How does a protein grip a surface that is both positively charged and greasy? Our target, an HTH hxlR-type domain-containing protein from Alphaproteobacteria, poses that problem. Lysine and arginine side chains, which are costly to pull out of water, lie among prolines, valines and tyrosines, and a binder has to accommodate them all.

Here is the target: MSNAGRISNKWTLLVMYSLVQGTKRYTELQRQIKGISPKMLTQVLRNLENDQLVCRKVYPVVPPMVEYSFTPLGKSIAEPLVELCIWAEEHDKMLRAAWQLK

And here is the nanobody we start from: QVQLVESGGGLAKPGGSLRLSCVATGTDISIFIAGWYRQAPGKDRELVAEITSEGDTFYADSVKGRFTISRDDAKNAVYLQMSDLKSEDTAVYYCNIDPDPLVVPPPSDYDYWGQGTRVTVSS

Numbering runs sequentially along each chain, with no antibody scheme. Every structure and outcome here comes from computational prediction, and none from an experiment.

At the start, the binder's I33 in CDR1 and E50, T52 and F58 in CDR2 gather around target P38. In CDR3, D98 and D111 form salt bridges with target K39, and D98 also pairs with target R46. The middle of that loop reaches toward the target's Y26, R56 and P64. Each variant is made from the best design so far, the working design, and compared with it.

We begin with E54L in CDR2, which leaves predicted binding about the same. Neither glutamate nor leucine holds a steady contact with the target, which may be why the charge matters so little. Elsewhere, binder D98 loses its packing against target K39. We keep the starting design.

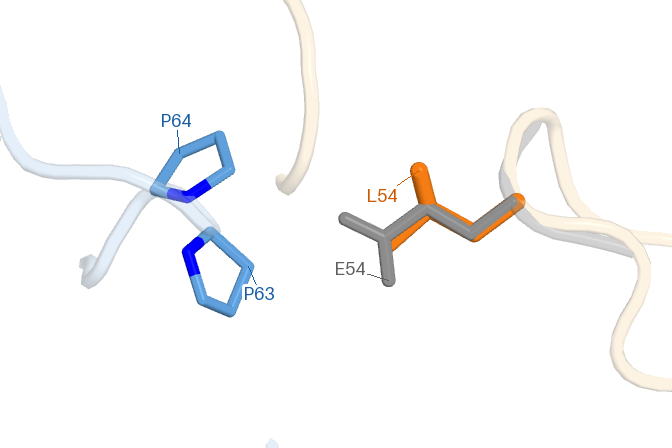
E54L near target P63 and P64, with the old side chain in gray, the new one in orange and target residues in blue. These views use one predicted model apiece and draw its polar contacts as dashes; some don't hold up in repeat predictions, and the text doesn't count them.

Next come I33W, F58I, P101Q and P106W together, and the predicted effect is strongly negative. The binder can no longer be placed reliably. Previously I33 met target P38, F58 covered target G35 through P38, P101 lay against target Y26 and T42, and P106 grazed target R56. Reshaping the cluster around P38 may spoil the fit, but we cannot single out a mutation.

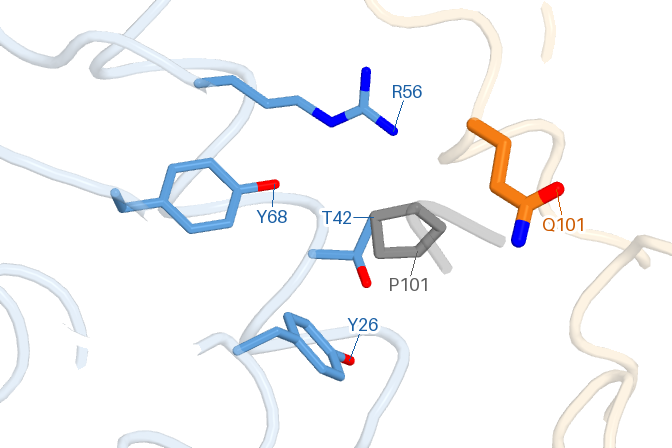
P101Q, laid onto the earlier design's pose, with target Y26, T42, R56 and Y68.

Pairing D98M with S108V in CDR3 is predicted to weaken binding. Methionine cannot make the aspartate's salt bridges to target K39 and R46, whereas S108 has no steady contact to lose. That casts suspicion on position 98, although the modelled complex is too uncertain to show what either new residue does.

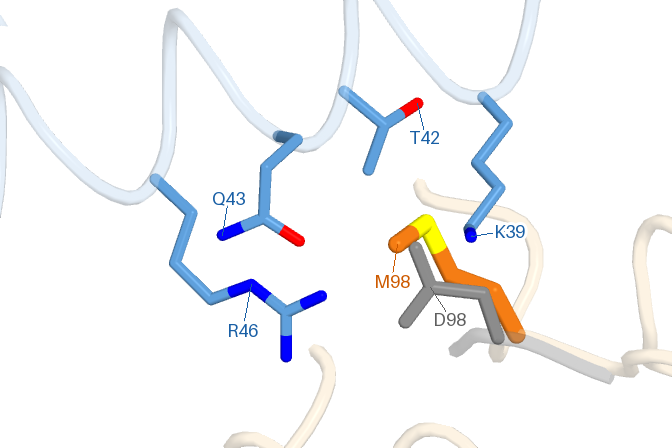
D98M beside target K39, T42, Q43 and R46.

Now take I33E, P101G, L102K and D111V, which are predicted to weaken binding sharply. Charges replace the hydrocarbon groups that met target P38 and Y26, glycine is likely to loosen the loop, and valine cannot form a salt bridge with target K39. Any of these could hurt, and no dependable arrangement of the complex emerges to tell them apart.

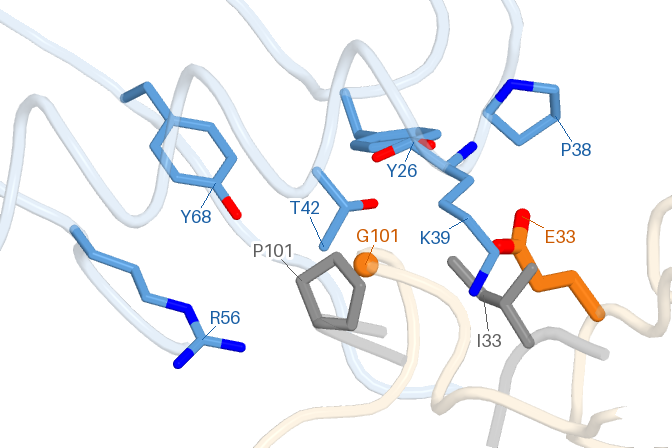
P101G and I33E with target Y26, P38, K39, T42, R56 and Y68.

D98M returns, this time with V103L, and the predicted effect is negative. Binder V103 only brushes target R56 beforehand, and the variant's placement is uncertain. Since both methionine variants give up the salt bridges to target K39 and R46, the shared mutation is the likelier cause, though neither tests it alone.

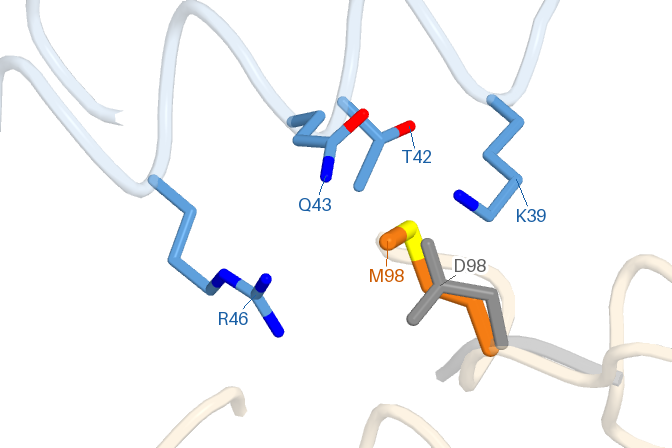
D98M among target residues K39, T42, Q43 and R46.

The single mutation P99W, in CDR3, is predicted to strengthen binding. Proline only skims target T42 and R46, while tryptophan rests against target R56. Binder Y110 also gains contact with target R46, although D98 loses its packing against target K39. An indole ring is a good partner for arginine, which plausibly contributes. This becomes the working design.

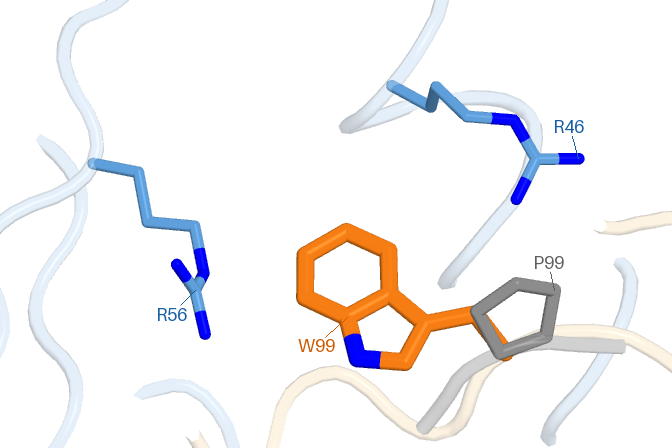
P99W with target R46 and R56.

On that background, E54L, W99P, P101Q and L102Y have a positive predicted effect. The restored proline gives up tryptophan's contact with target R56 but makes a backbone hydrogen bond to target R46. Q101 keeps target Y26 and the backbone bond to R56, while trading target T42 for V66. Y102 meets target P64, where leucine met target Y26, T27 and V66, and L54 just reaches target P63.

Binder D98 loses its salt bridge to target K39, so perhaps the loop settles differently, with a better overall fit. The credit belongs to the set, and we carry all of it forward.

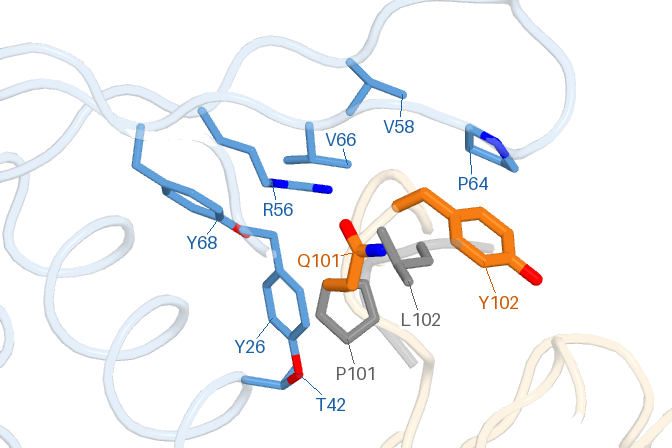
P101Q and L102Y with target Y26, T42, R56, P64, V66 and their neighbours.

With L54N and D111A, predicted binding falls steeply. Position 54 loses its light touch on target P63, and alanine removes the salt bridge to target K39. Binder N96 gains a hydrogen bond to that lysine, but a neutral amide cannot balance its charge. Because an earlier change at 54 made little difference, I would suspect the lost aspartate.

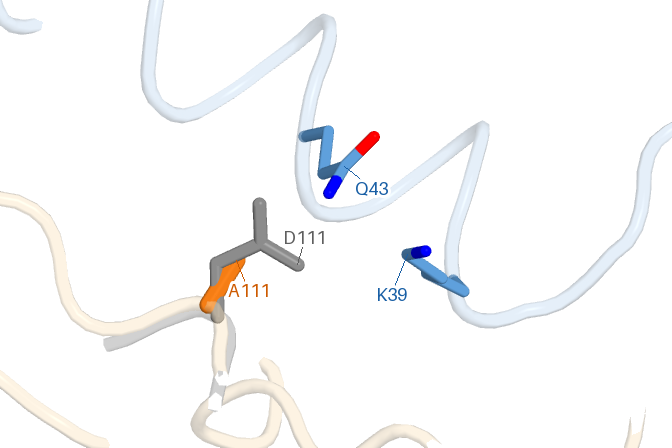
D111A beside target K39 and Q43.

The CDR3 pair D100S and V104N makes no clear difference to predicted binding. Serine loses a faint contact with target T42. Asparagine hydrogen-bonds to target R56, which valine only grazed, and lies against target V58. Binder I33, L54 and Y102 also pick up target T42, P64 and M65, respectively. The contacts do not explain why this brings no gain, and the working design stays.

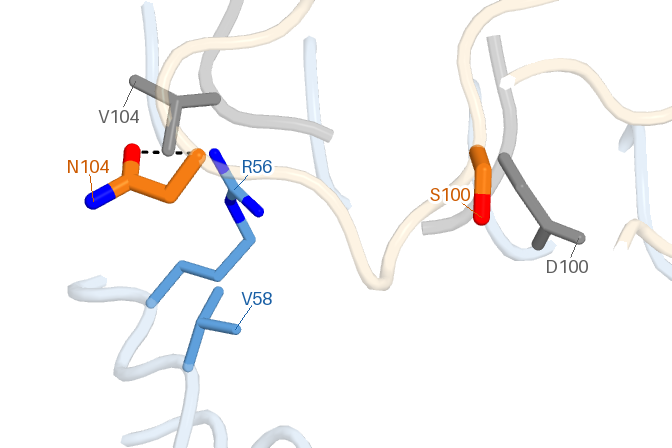
V104N and D100S with target R56 and V58.

Combining I33V with P99F is predicted to weaken binding greatly. Valine shortens the side chain that met target P38, and phenylalanine replaces the proline whose backbone bonded to target R46. The complex has no well-defined arrangement afterward. Tryptophan was favourable at 99 in an earlier background, so bulk alone is an unconvincing explanation.

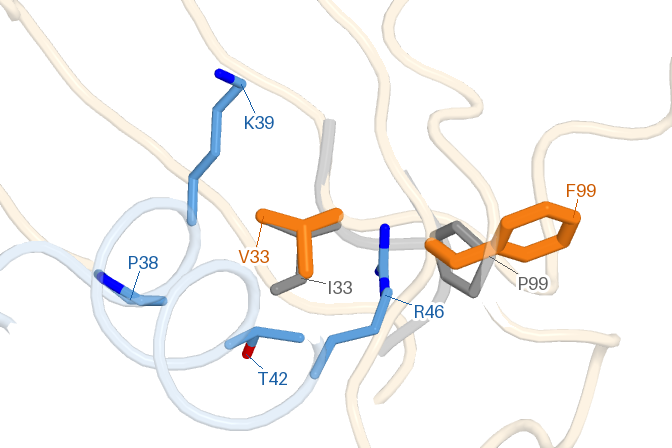
P99F and I33V with target P38, K39, T42 and R46.

For E50H with Y110W, the predicted effect is large and negative. E50 normally hydrogen-bonds to target S37 and the backbone of K39, while Y110 leans on target R46. A carboxylate suits the hydrogen-bond donors near the start of a helix, and histidine probably substitutes poorly. Still, the variant cannot be positioned with confidence, and the tryptophan may share the blame.

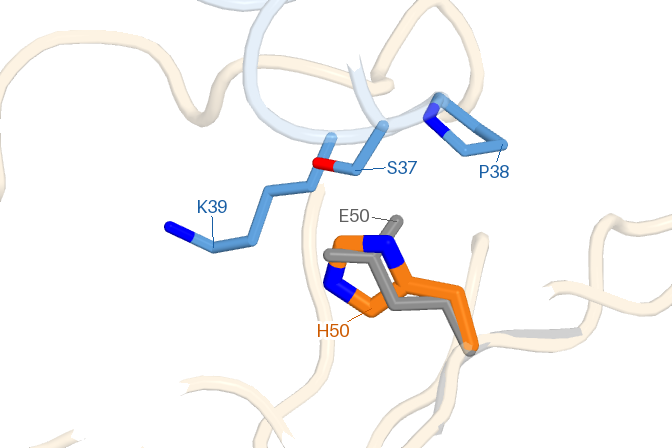
E50H, laid onto the earlier design's pose, with target S37, P38 and K39.

Consider S30R, P99E, Q101P and P105T, which together are predicted to weaken binding. Position 30 stays out of contact. E99 exchanges a backbone bond to target R46 for packing and a salt bridge, P101 gives up target V66, and T105 loses a slight touch on target R56. Binder D98 regains its salt bridge to target K39, but E50 loses its bond to target S37. Apparently the added charge pairs do not repay the losses.

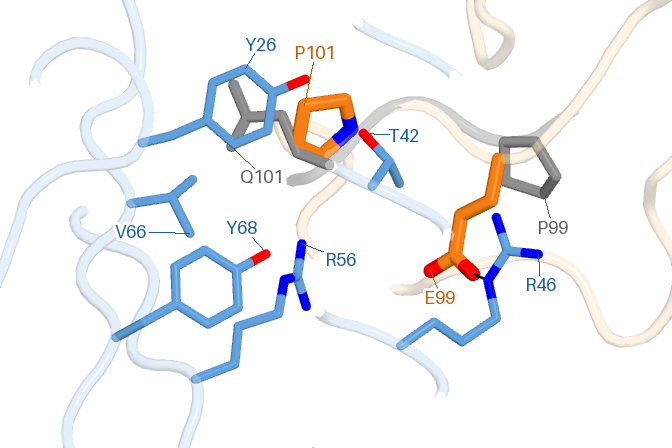
Q101P and P99E with target Y26, T42, R46, R56, V66 and Y68.

T52N, alone in CDR2, has a strongly negative predicted effect. Threonine sits against target P38, whereas asparagine makes no lasting contact, and a new hydrogen bond from binder N96 to target K39 does not compensate. Here the mutation is isolated, and the likely reason is that threonine's compact, methyl-bearing branch fits a proline ring better than a polar amide does.

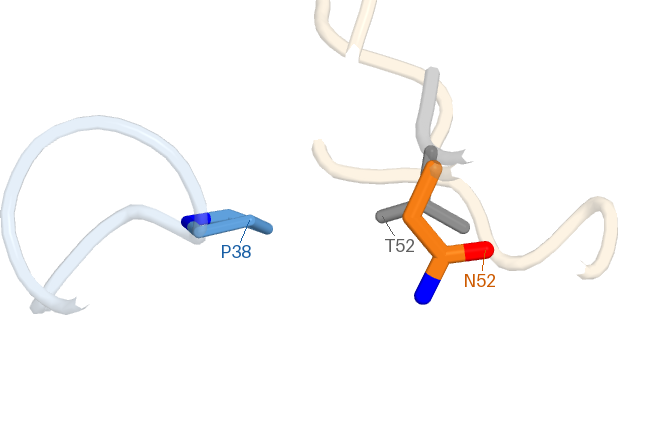
T52N next to target P38.

Making Y110F and D111N together is predicted to weaken binding. Without its hydroxyl, residue 110 no longer holds contact with target R46. Without its charge, residue 111 goes from a salt bridge with target K39 to a glancing touch. This agrees with the alanine variant in suggesting that the charge matters, although both changes could contribute.

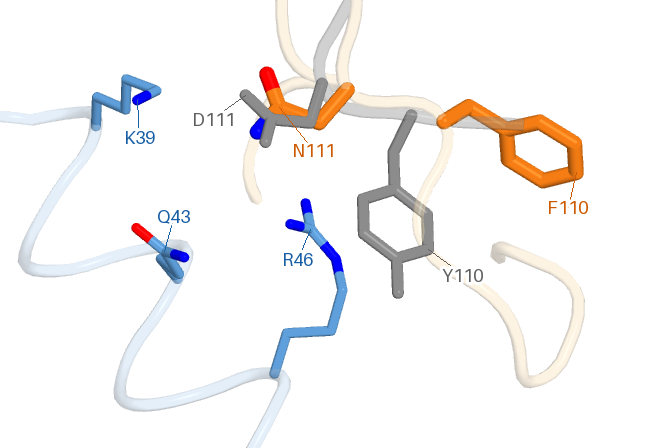
D111N and Y110F with target K39, Q43 and R46.

Now we try D98Y with S108T, and the predicted effect is positive. Tyrosine gives up the salt bridge to target R46 and spreads along the target helix, over K39, T42, Q43 and R46. Position 108 remains out of contact. Binder N96 gains a hydrogen bond to target K39, and D100 and V103 form backbone bonds to target R46, with V103 releasing target R56.

A broad ring may cover this helix well enough to repay the lost charge, where flexible methionine, in an earlier background, seemingly did not. Tyrosine is not tested alone, however, and both mutations enter the working design.

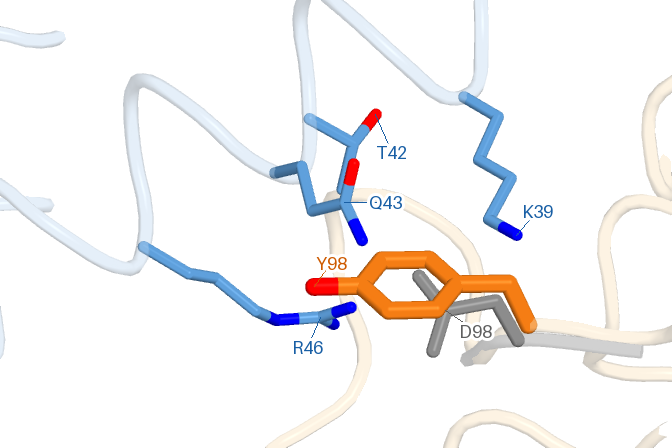
D98Y with target K39, T42, Q43 and R46.

Y102R, in the middle of CDR3, is predicted to weaken binding. Arginine keeps the contact with target P64 and adds a backbone hydrogen bond to target R56, but binder D100 and V103 lose their backbone bonds to target R46. A positive charge near the target's arginines may shift the loop unfavourably. We keep the tyrosine.

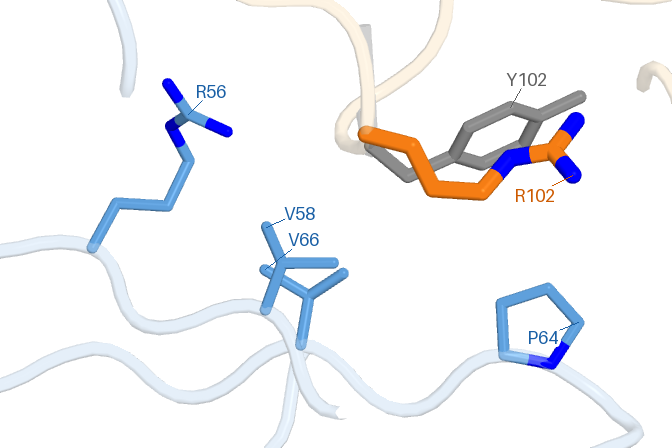
Y102R with target R56, V58, P64 and V66.

Next door, Q101F is predicted to be roughly neutral. Phenylalanine preserves the contacts with target Y26 and V66 and the backbone bond to target R56. It adds target P64, while binder L54 loses target P63. Proline, glutamine and phenylalanine all make that backbone bond, which may explain some tolerance here. Glutamine stays.

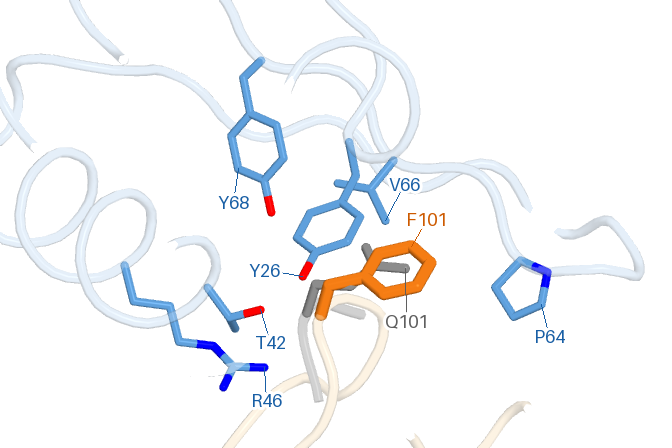
Q101F with target Y26, T42, R46, P64, V66 and Y68.

Introducing I33F and V104F gives a negative predicted effect. F33 retains target P38 and K39 and extends to T42, while F104, like valine, only skirts target R56. Binder E50 gains contact with target P38 but loses its hydrogen bond to S37. One reading is that the larger residue at 33 disturbs the neighbouring polar contacts.

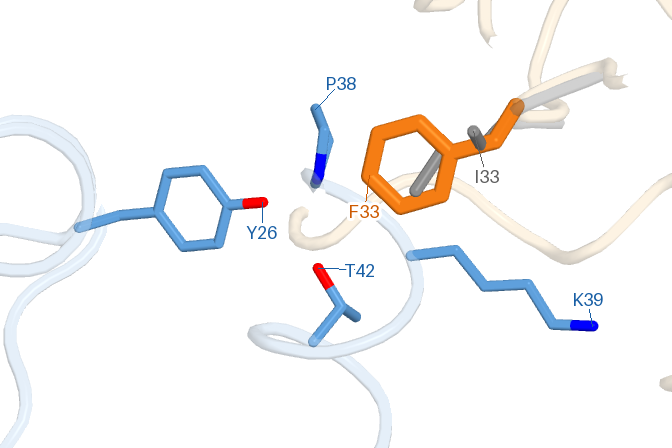
I33F with target Y26, P38, K39 and T42.

The combination T52S, F58W, Y102F and V103A is predicted to weaken binding substantially. Serine hardly reaches target P38. W58 hydrogen-bonds to the backbone of target G35 and still covers S37 and P38, but loses phenylalanine's packing against G35 and I36. F102 adds target V66 to P64, while A103 loses the backbone bond to target R46. Binder N96 and P105 also lose packing against target K39 and R46, respectively. The damage may well be spread over both loops.

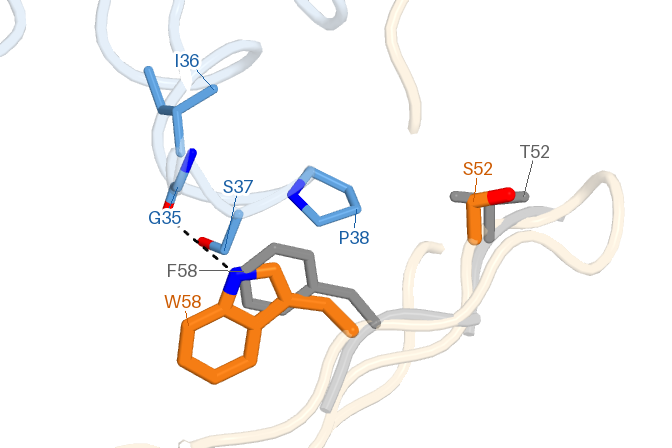
F58W and T52S with target G35, I36, S37 and P38.

The best design overall therefore carries E54L, D98Y, P101Q, L102Y and S108T. Its predicted binding is far better than that of the start, and its interface is modelled with confidence.

Here is its sequence: QVQLVESGGGLAKPGGSLRLSCVATGTDISIFIAGWYRQAPGKDRELVAEITSLGDTFYADSVKGRFTISRDDAKNAVYLQMSDLKSEDTAVYYCNIYPDQYVVPPPTDYDYWGQGTRVTVSS

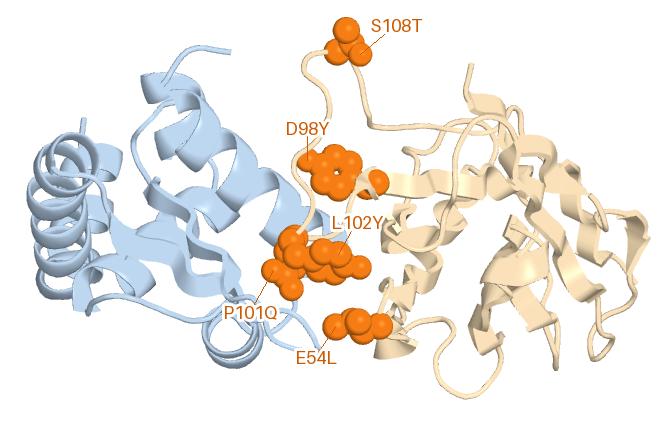
The whole final complex, with the target in pale blue, the binder in pale orange and side chains that differ from the start as orange spheres.

So what does this target want? Around its G35 to K39 stretch, the predictions favor a close fit from the binder's I33, T52 and F58, with the E50 carboxylate accepting hydrogen bonds. Threonine at 52 has the most direct support, since the others change only in combination. For target K39, they favor a negative charge at binder 111, with N96 as a hydrogen-bonding partner alongside it.

Along the target helix, they favor tyrosine at binder 98 and a CDR3 shape that offers backbone hydrogen bonds to target R46 from P99, D100 and V103. Against the target's Y26, V66 and P64, they accept glutamine or phenylalanine at binder 101 and prefer tyrosine to arginine at 102.

The predictions argue against resizing the residues around target P38, replacing binder E50, neutralizing D111, or putting methionine at 98 or a positive charge at 102. They also caution against adding contacts for their own sake: on this charged surface, an extra salt bridge or a bigger ring seems to be worth little if it unsettles the fit already there.